# Interface edits in a minibinder against a Dialister DUF2262 protein

The target was a DUF2262 domain-containing protein from Dialister.

Target sequence: MRFDENLRQFVYEYEGIVFAWDEEPEKDFSDTVKKLAANYYERLDDIVRHIAPDLKEMYGVTDPGEIKRKLGKPVIDLTMGEINYLEHTFDYEHIFTLEYLDDEFKQLSHFSVDG

Starting binder sequence: SSWPIPPELLAEKLRRFDVKLGEAEAEVPRVVRSSRSSRRDVARAVKDVLGVLRRLVYFLLRFA

All structures and effects described here were predicted by computation and judged at the binding interface, not measured.

1. The first edit, R62V, had a large positive predicted effect relative to the starting binder. Near the end of the binder's second helix, R62 had hydrogen-bonded to the backbone of L86 in a target loop, and valine packed against that leucine instead. A compact nonpolar side chain probably suited this spot better than a long, flexible, charged one. This variant became the template, the design on which further edits were made and against which they were compared.

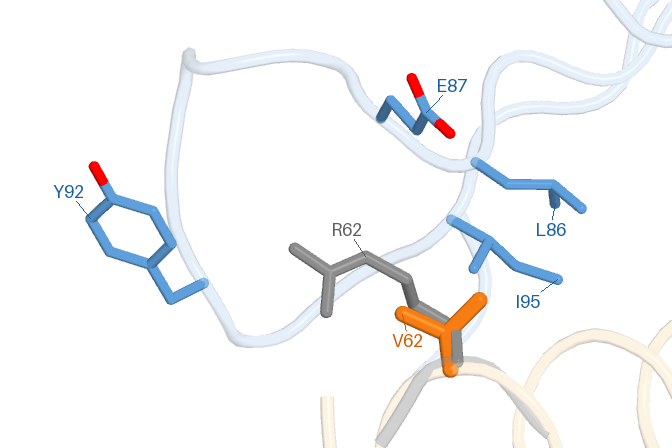
R62V is shown with the old side chain in gray, the new one in orange, and target residues L86, E87, Y92 and I95 in blue. These views use one predicted model apiece and draw its polar contacts as dashes; only those that persist from model to model count as bonds in the text.

2. For Y58L, one turn back along the same helix, the predicted effect was negative. The tyrosine had rested against target L7, N84 and L86 while hydrogen-bonding to Q9 and D77. Leucine kept only the L86 contact, and a new contact between binder V62 and target I95 did not compensate. The site seemed to need the reach and polar tip of tyrosine, so the template kept Y58.

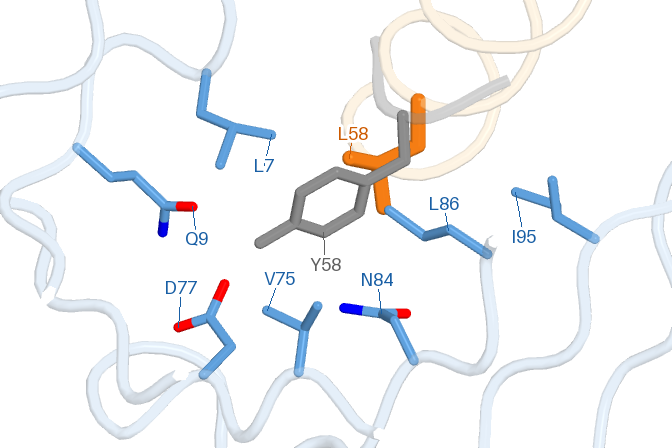
Y58L is shown among target residues L7, Q9, D77, N84 and L86.

3. Combining R55L, Y58N and F63M gave a strongly negative predicted effect, and the binder could no longer be placed reliably on the target. In the template, R55 had formed salt bridges with target E82 and D114, and F63 had lain against the target loop from Y92 to H94. The variant gave up that charge and two aromatic rings at once, so no single edit could be blamed.

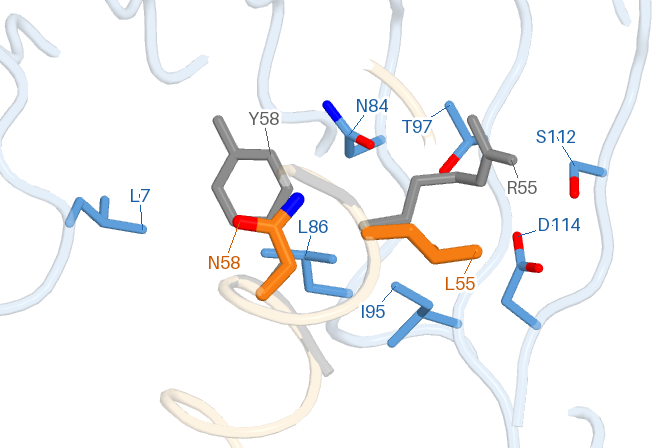
Y58N and R55L are overlaid on the template's pose, near target L7, N84, L86, T97 and D114.

4. The predicted effect of R44M, R54K and Y58Q together was strongly negative. Binder R44 had paired with target E99, and R54 with both D22 and D77. Methionine cannot form a salt bridge, lysine lacks arginine's broad hydrogen-bonding head, and glutamine has no ring to pack. Any of these changes might have mattered, but the modelled complex was too uncertain to show new contacts.

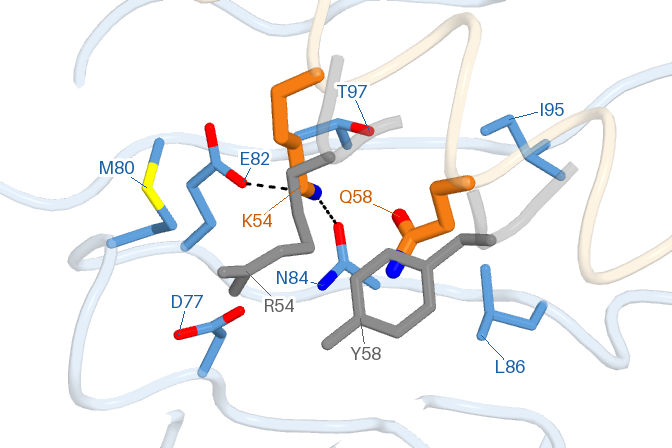
Y58Q and R54K appear with target residues D77, M80, E82, N84 and L86.

5. The next variant carried K47V, R54V and F59S, with a large negative predicted effect and no dependable binding geometry. Binder K47 and R54 had both touched target M80 while pairing with nearby acids, and F59 had covered target I95 and G115. Removing two positive charges and a hydrophobic ring plausibly left the second helix with too little to hold it in place.

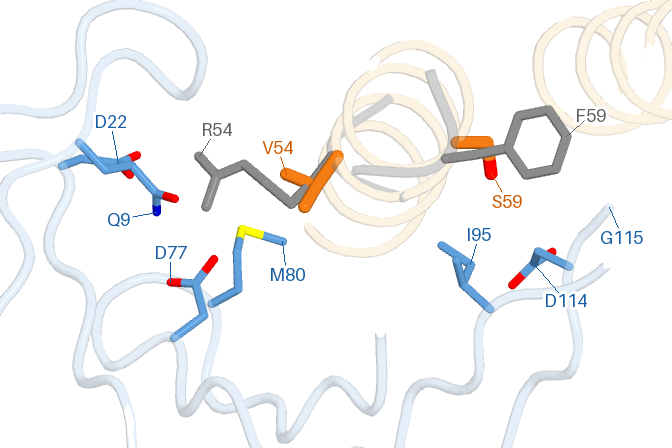
R54V and F59S are superimposed on the template's pose beside target D22, D77, M80, I95 and G115.

6. With V62K, the predicted effect was negative. Lysine packed on target L86 and restored the hydrogen bond to its backbone, and binder K20 gained packing on target D114, so the contacts alone did not explain the result. Since arginine had also fared worse than valine here, the cost of confining a long charged side chain may have outweighed the hydrogen bond. V62 stayed.

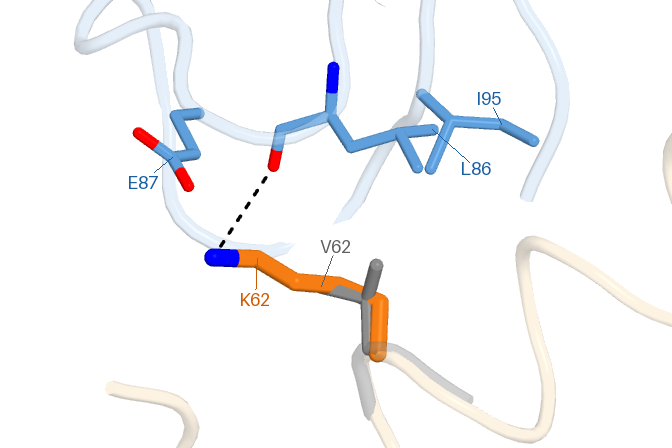
V62K is shown next to target L86, E87 and I95.

7. In the first helix, R16N produced a positive predicted effect. Both side chains hydrogen-bonded to the backbone of target G115, leaving no obvious difference in contacts. Asparagine may simply have made the same bond with less flexibility to lose. The template now carried N16 and V62.

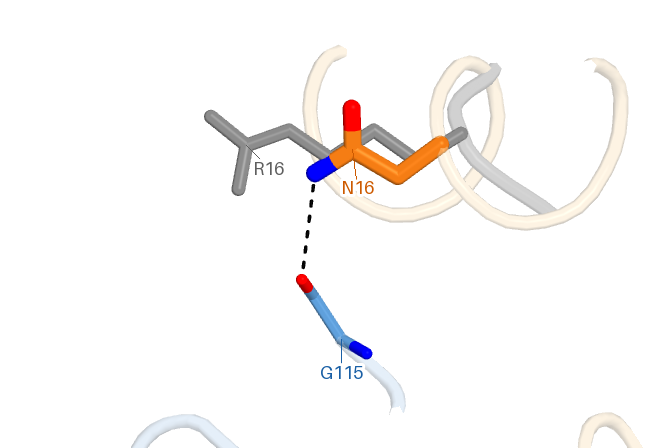
R16N is shown beside target G115.

8. Together, N16V, R54Y and L61V were strongly negative in predicted effect, and no trustworthy arrangement of the complex emerged. A valine side chain could not reproduce N16's hydrogen bond to target G115, nor could tyrosine replace R54's salt bridges to target D22 and D77. The third edit shortened a side chain that had touched target N6 and L7. Their separate contributions remained unresolved.

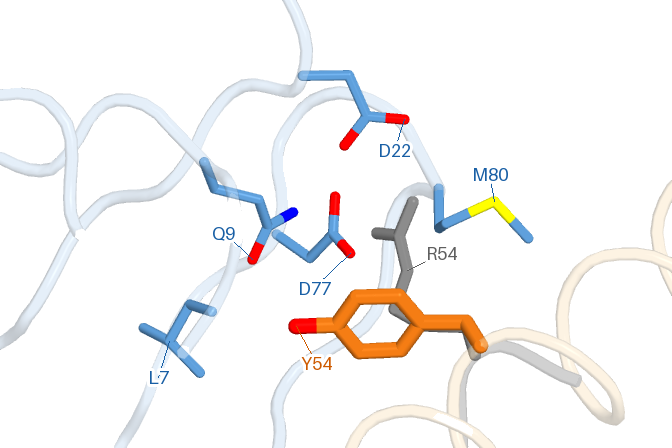
R54Y is laid onto the template's pose among target L7, Q9, D22, D77 and M80.

9. A variant with I5L, L50E and L61A had a positive predicted effect. In a binder loop, L5 just grazed target Y92, where isoleucine had made no consistent contact. In the second helix, E50 packed against target M80, which leucine had only brushed, while A61 kept the contact with target N6 but lost L7. Elsewhere, binder K13 gained a hydrogen bond to target H94, and R55 lost its salt bridge to target E82. The fuller contact with M80 may have helped, but no edit was tested alone. All three entered the template.

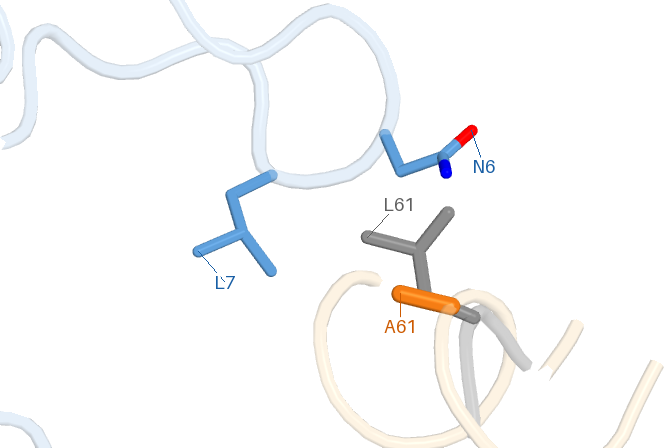
L61A is shown with target N6 and L7.

10. The predicted effect of G51I was essentially neutral. This second-helix glycine had scarcely reached target M80, whereas isoleucine packed on target E82. Binder R55 regained its E82 salt bridge and added a hydrogen bond to target S112. However, binder K20 lost its bonds to target V113 and D114, and K47 lost its pairing with target E99. The gains and losses appeared to cancel, and G51 was retained.

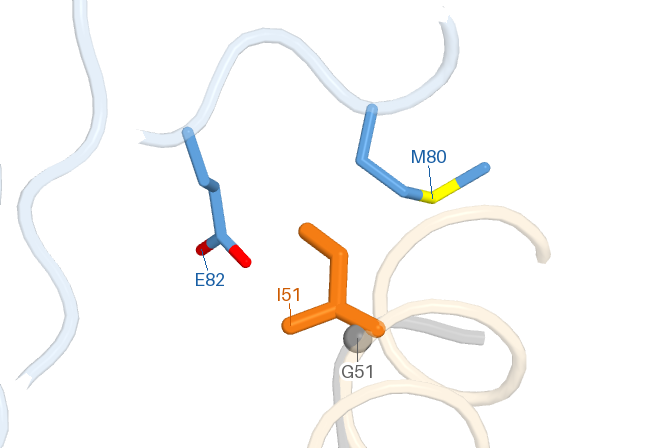
G51I appears alongside target M80 and E82.

11. On its own, R54L had a large negative predicted effect. The arginine had bridged target D22 and D77 while lying against Q9 and M80; with leucine, the binder's placement became uncertain. This single edit showed how much the model depended on R54, most likely because a nonpolar side chain offered nothing to the two aspartates.

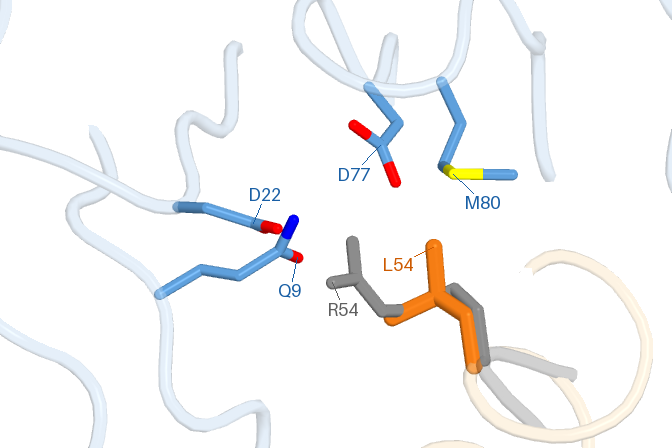
R54L is overlaid on the template's pose with target Q9, D22, D77 and M80.

12. R44N came out about neutral in predicted effect. The salt bridge to target E99 disappeared and asparagine found no lasting partner, while binder Y58 picked up a contact with target V75. This arginine may have been dispensable because binder K47 also paired with E99. The template was left unchanged.

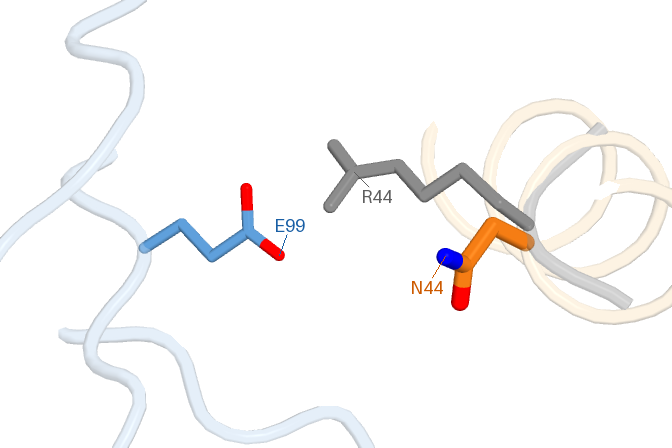
R44N is shown near target E99.

13. For R55K, the predicted effect was strongly negative. Arginine had lain across target T97 and S112 and paired with D114, whereas lysine paired with E82 and packed on I95 and T97. Other contacts shifted too: binder K20 and K47 lost their hydrogen bonds to the target backbone, and R44 lost its E99 salt bridge, although R44 and R54 found new backbone partners. Positive charge alone was apparently insufficient, and arginine's length and flat head may have helped keep the interface aligned.

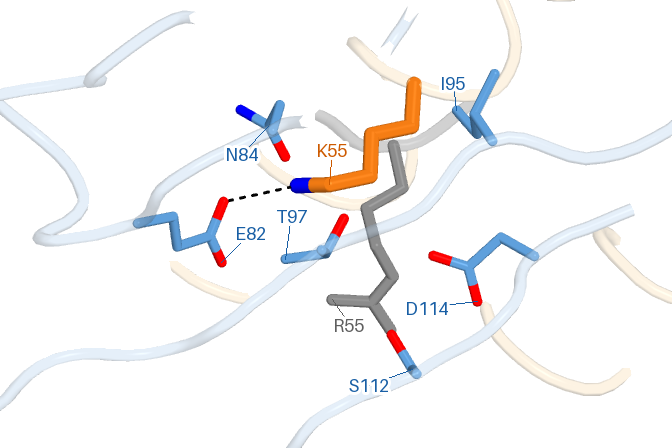
R55K is shown among target E82, I95, T97, S112 and D114.

14. A negative predicted effect followed Y58H. Like leucine before it, histidine touched only target L86, giving up the packing on L7, Q9 and N84 and the hydrogen bonds to Q9 and D77. Binder V62 also lost its contact with L86. Although aromatic and polar, histidine was probably too short to span this site.

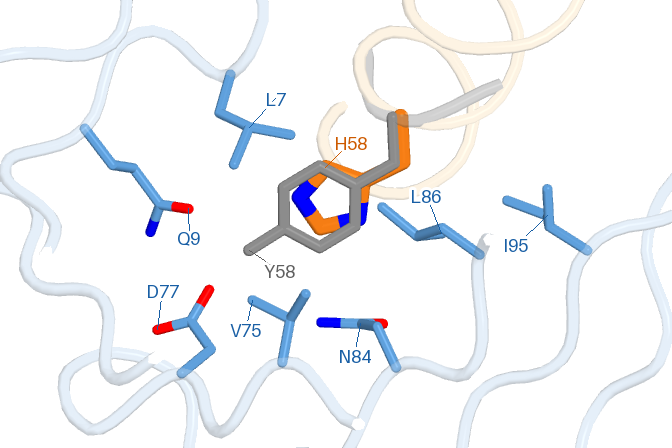
Y58H appears with target L7, Q9, D77, N84 and L86.

15. The combination of K20L, R54I and F63D had a large negative predicted effect and left the binding mode unresolved. Binder K20 had held the backbone of target V113 and paired with D114, neither of which a leucine side chain can do. Isoleucine removed R54's charge, and aspartate put an acid where F63 had packed beside target E93. Losing R54 might have sufficed, judging from R54L, so the cost of the other edits was unknown.

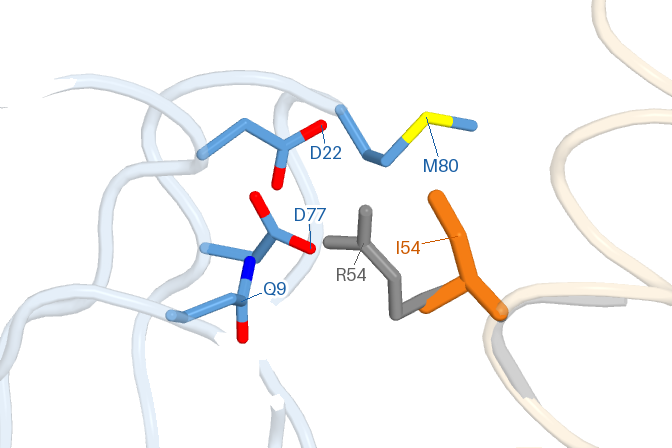
R54I is superimposed on the template's pose near target Q9, D22, D77 and M80.

16. With R44F, K47R and R55M, the predicted effect was strongly negative. Binder positions 44 and 47 both lost their salt bridges to target E99: F44 made no stable contact, and R47 kept only the packing on M80. M55 touched target I95 in place of T97, S112 and D114. Binder D48 also came close to the like-charged E99, and Y58 lost its hydrogen bonds to target Q9 and D77. The polar network seemed broadly disrupted, though the edits could not be weighed separately.

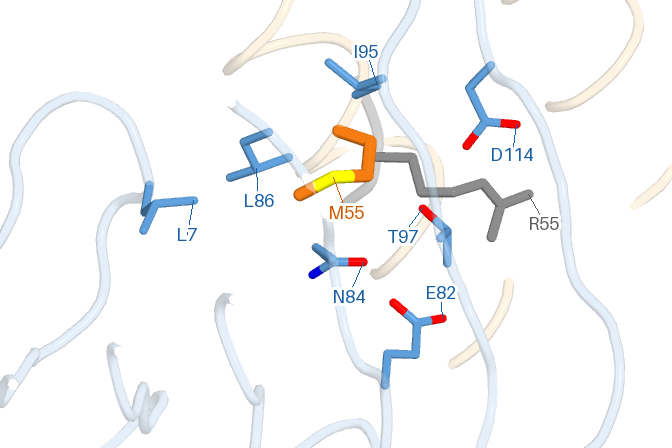
R55M is shown with target E82, N84, I95, T97 and D114.

The best design overall was variant 9, which carried I5L, R16N, L50E, L61A and R62V. Its interface was modelled with confidence, and the combined predicted effect relative to the start was strongly positive.

Final binder sequence: SSWPLPPELLAEKLRNFDVKLGEAEAEVPRVVRSSRSSRRDVARAVKDVEGVLRRLVYFLAVFA

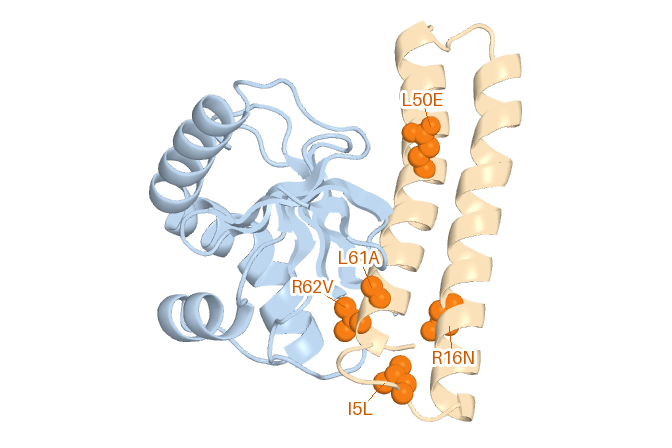
The final complex is shown with the target in pale blue, the binder in pale orange, and side chains that differ from the start as orange spheres.

For this target, the predictions favored a helix that met the acidic side chains with arginines and covered the neighboring nonpolar surface. The clearest requirements were binder R54, pairing with target D22 and D77; R55, reaching across T97 and S112 to D114; and Y58, packing on L7 and L86 while hydrogen-bonding to Q9 and D77. Compact side chains were favored at two other binder positions, valine at 62 against target L86 and asparagine at 16 beside target G115.

Binder K20, K47, F59 and F63 supplied further charge pairing and aromatic packing, but were changed only in combinations, so their individual importance was less certain. Positions 44 and 51 each tolerated a substitution. The predictions argued against removing arginine from 54 or 55, even for lysine at 55, against shortening Y58, and against placing a long positive side chain at 62.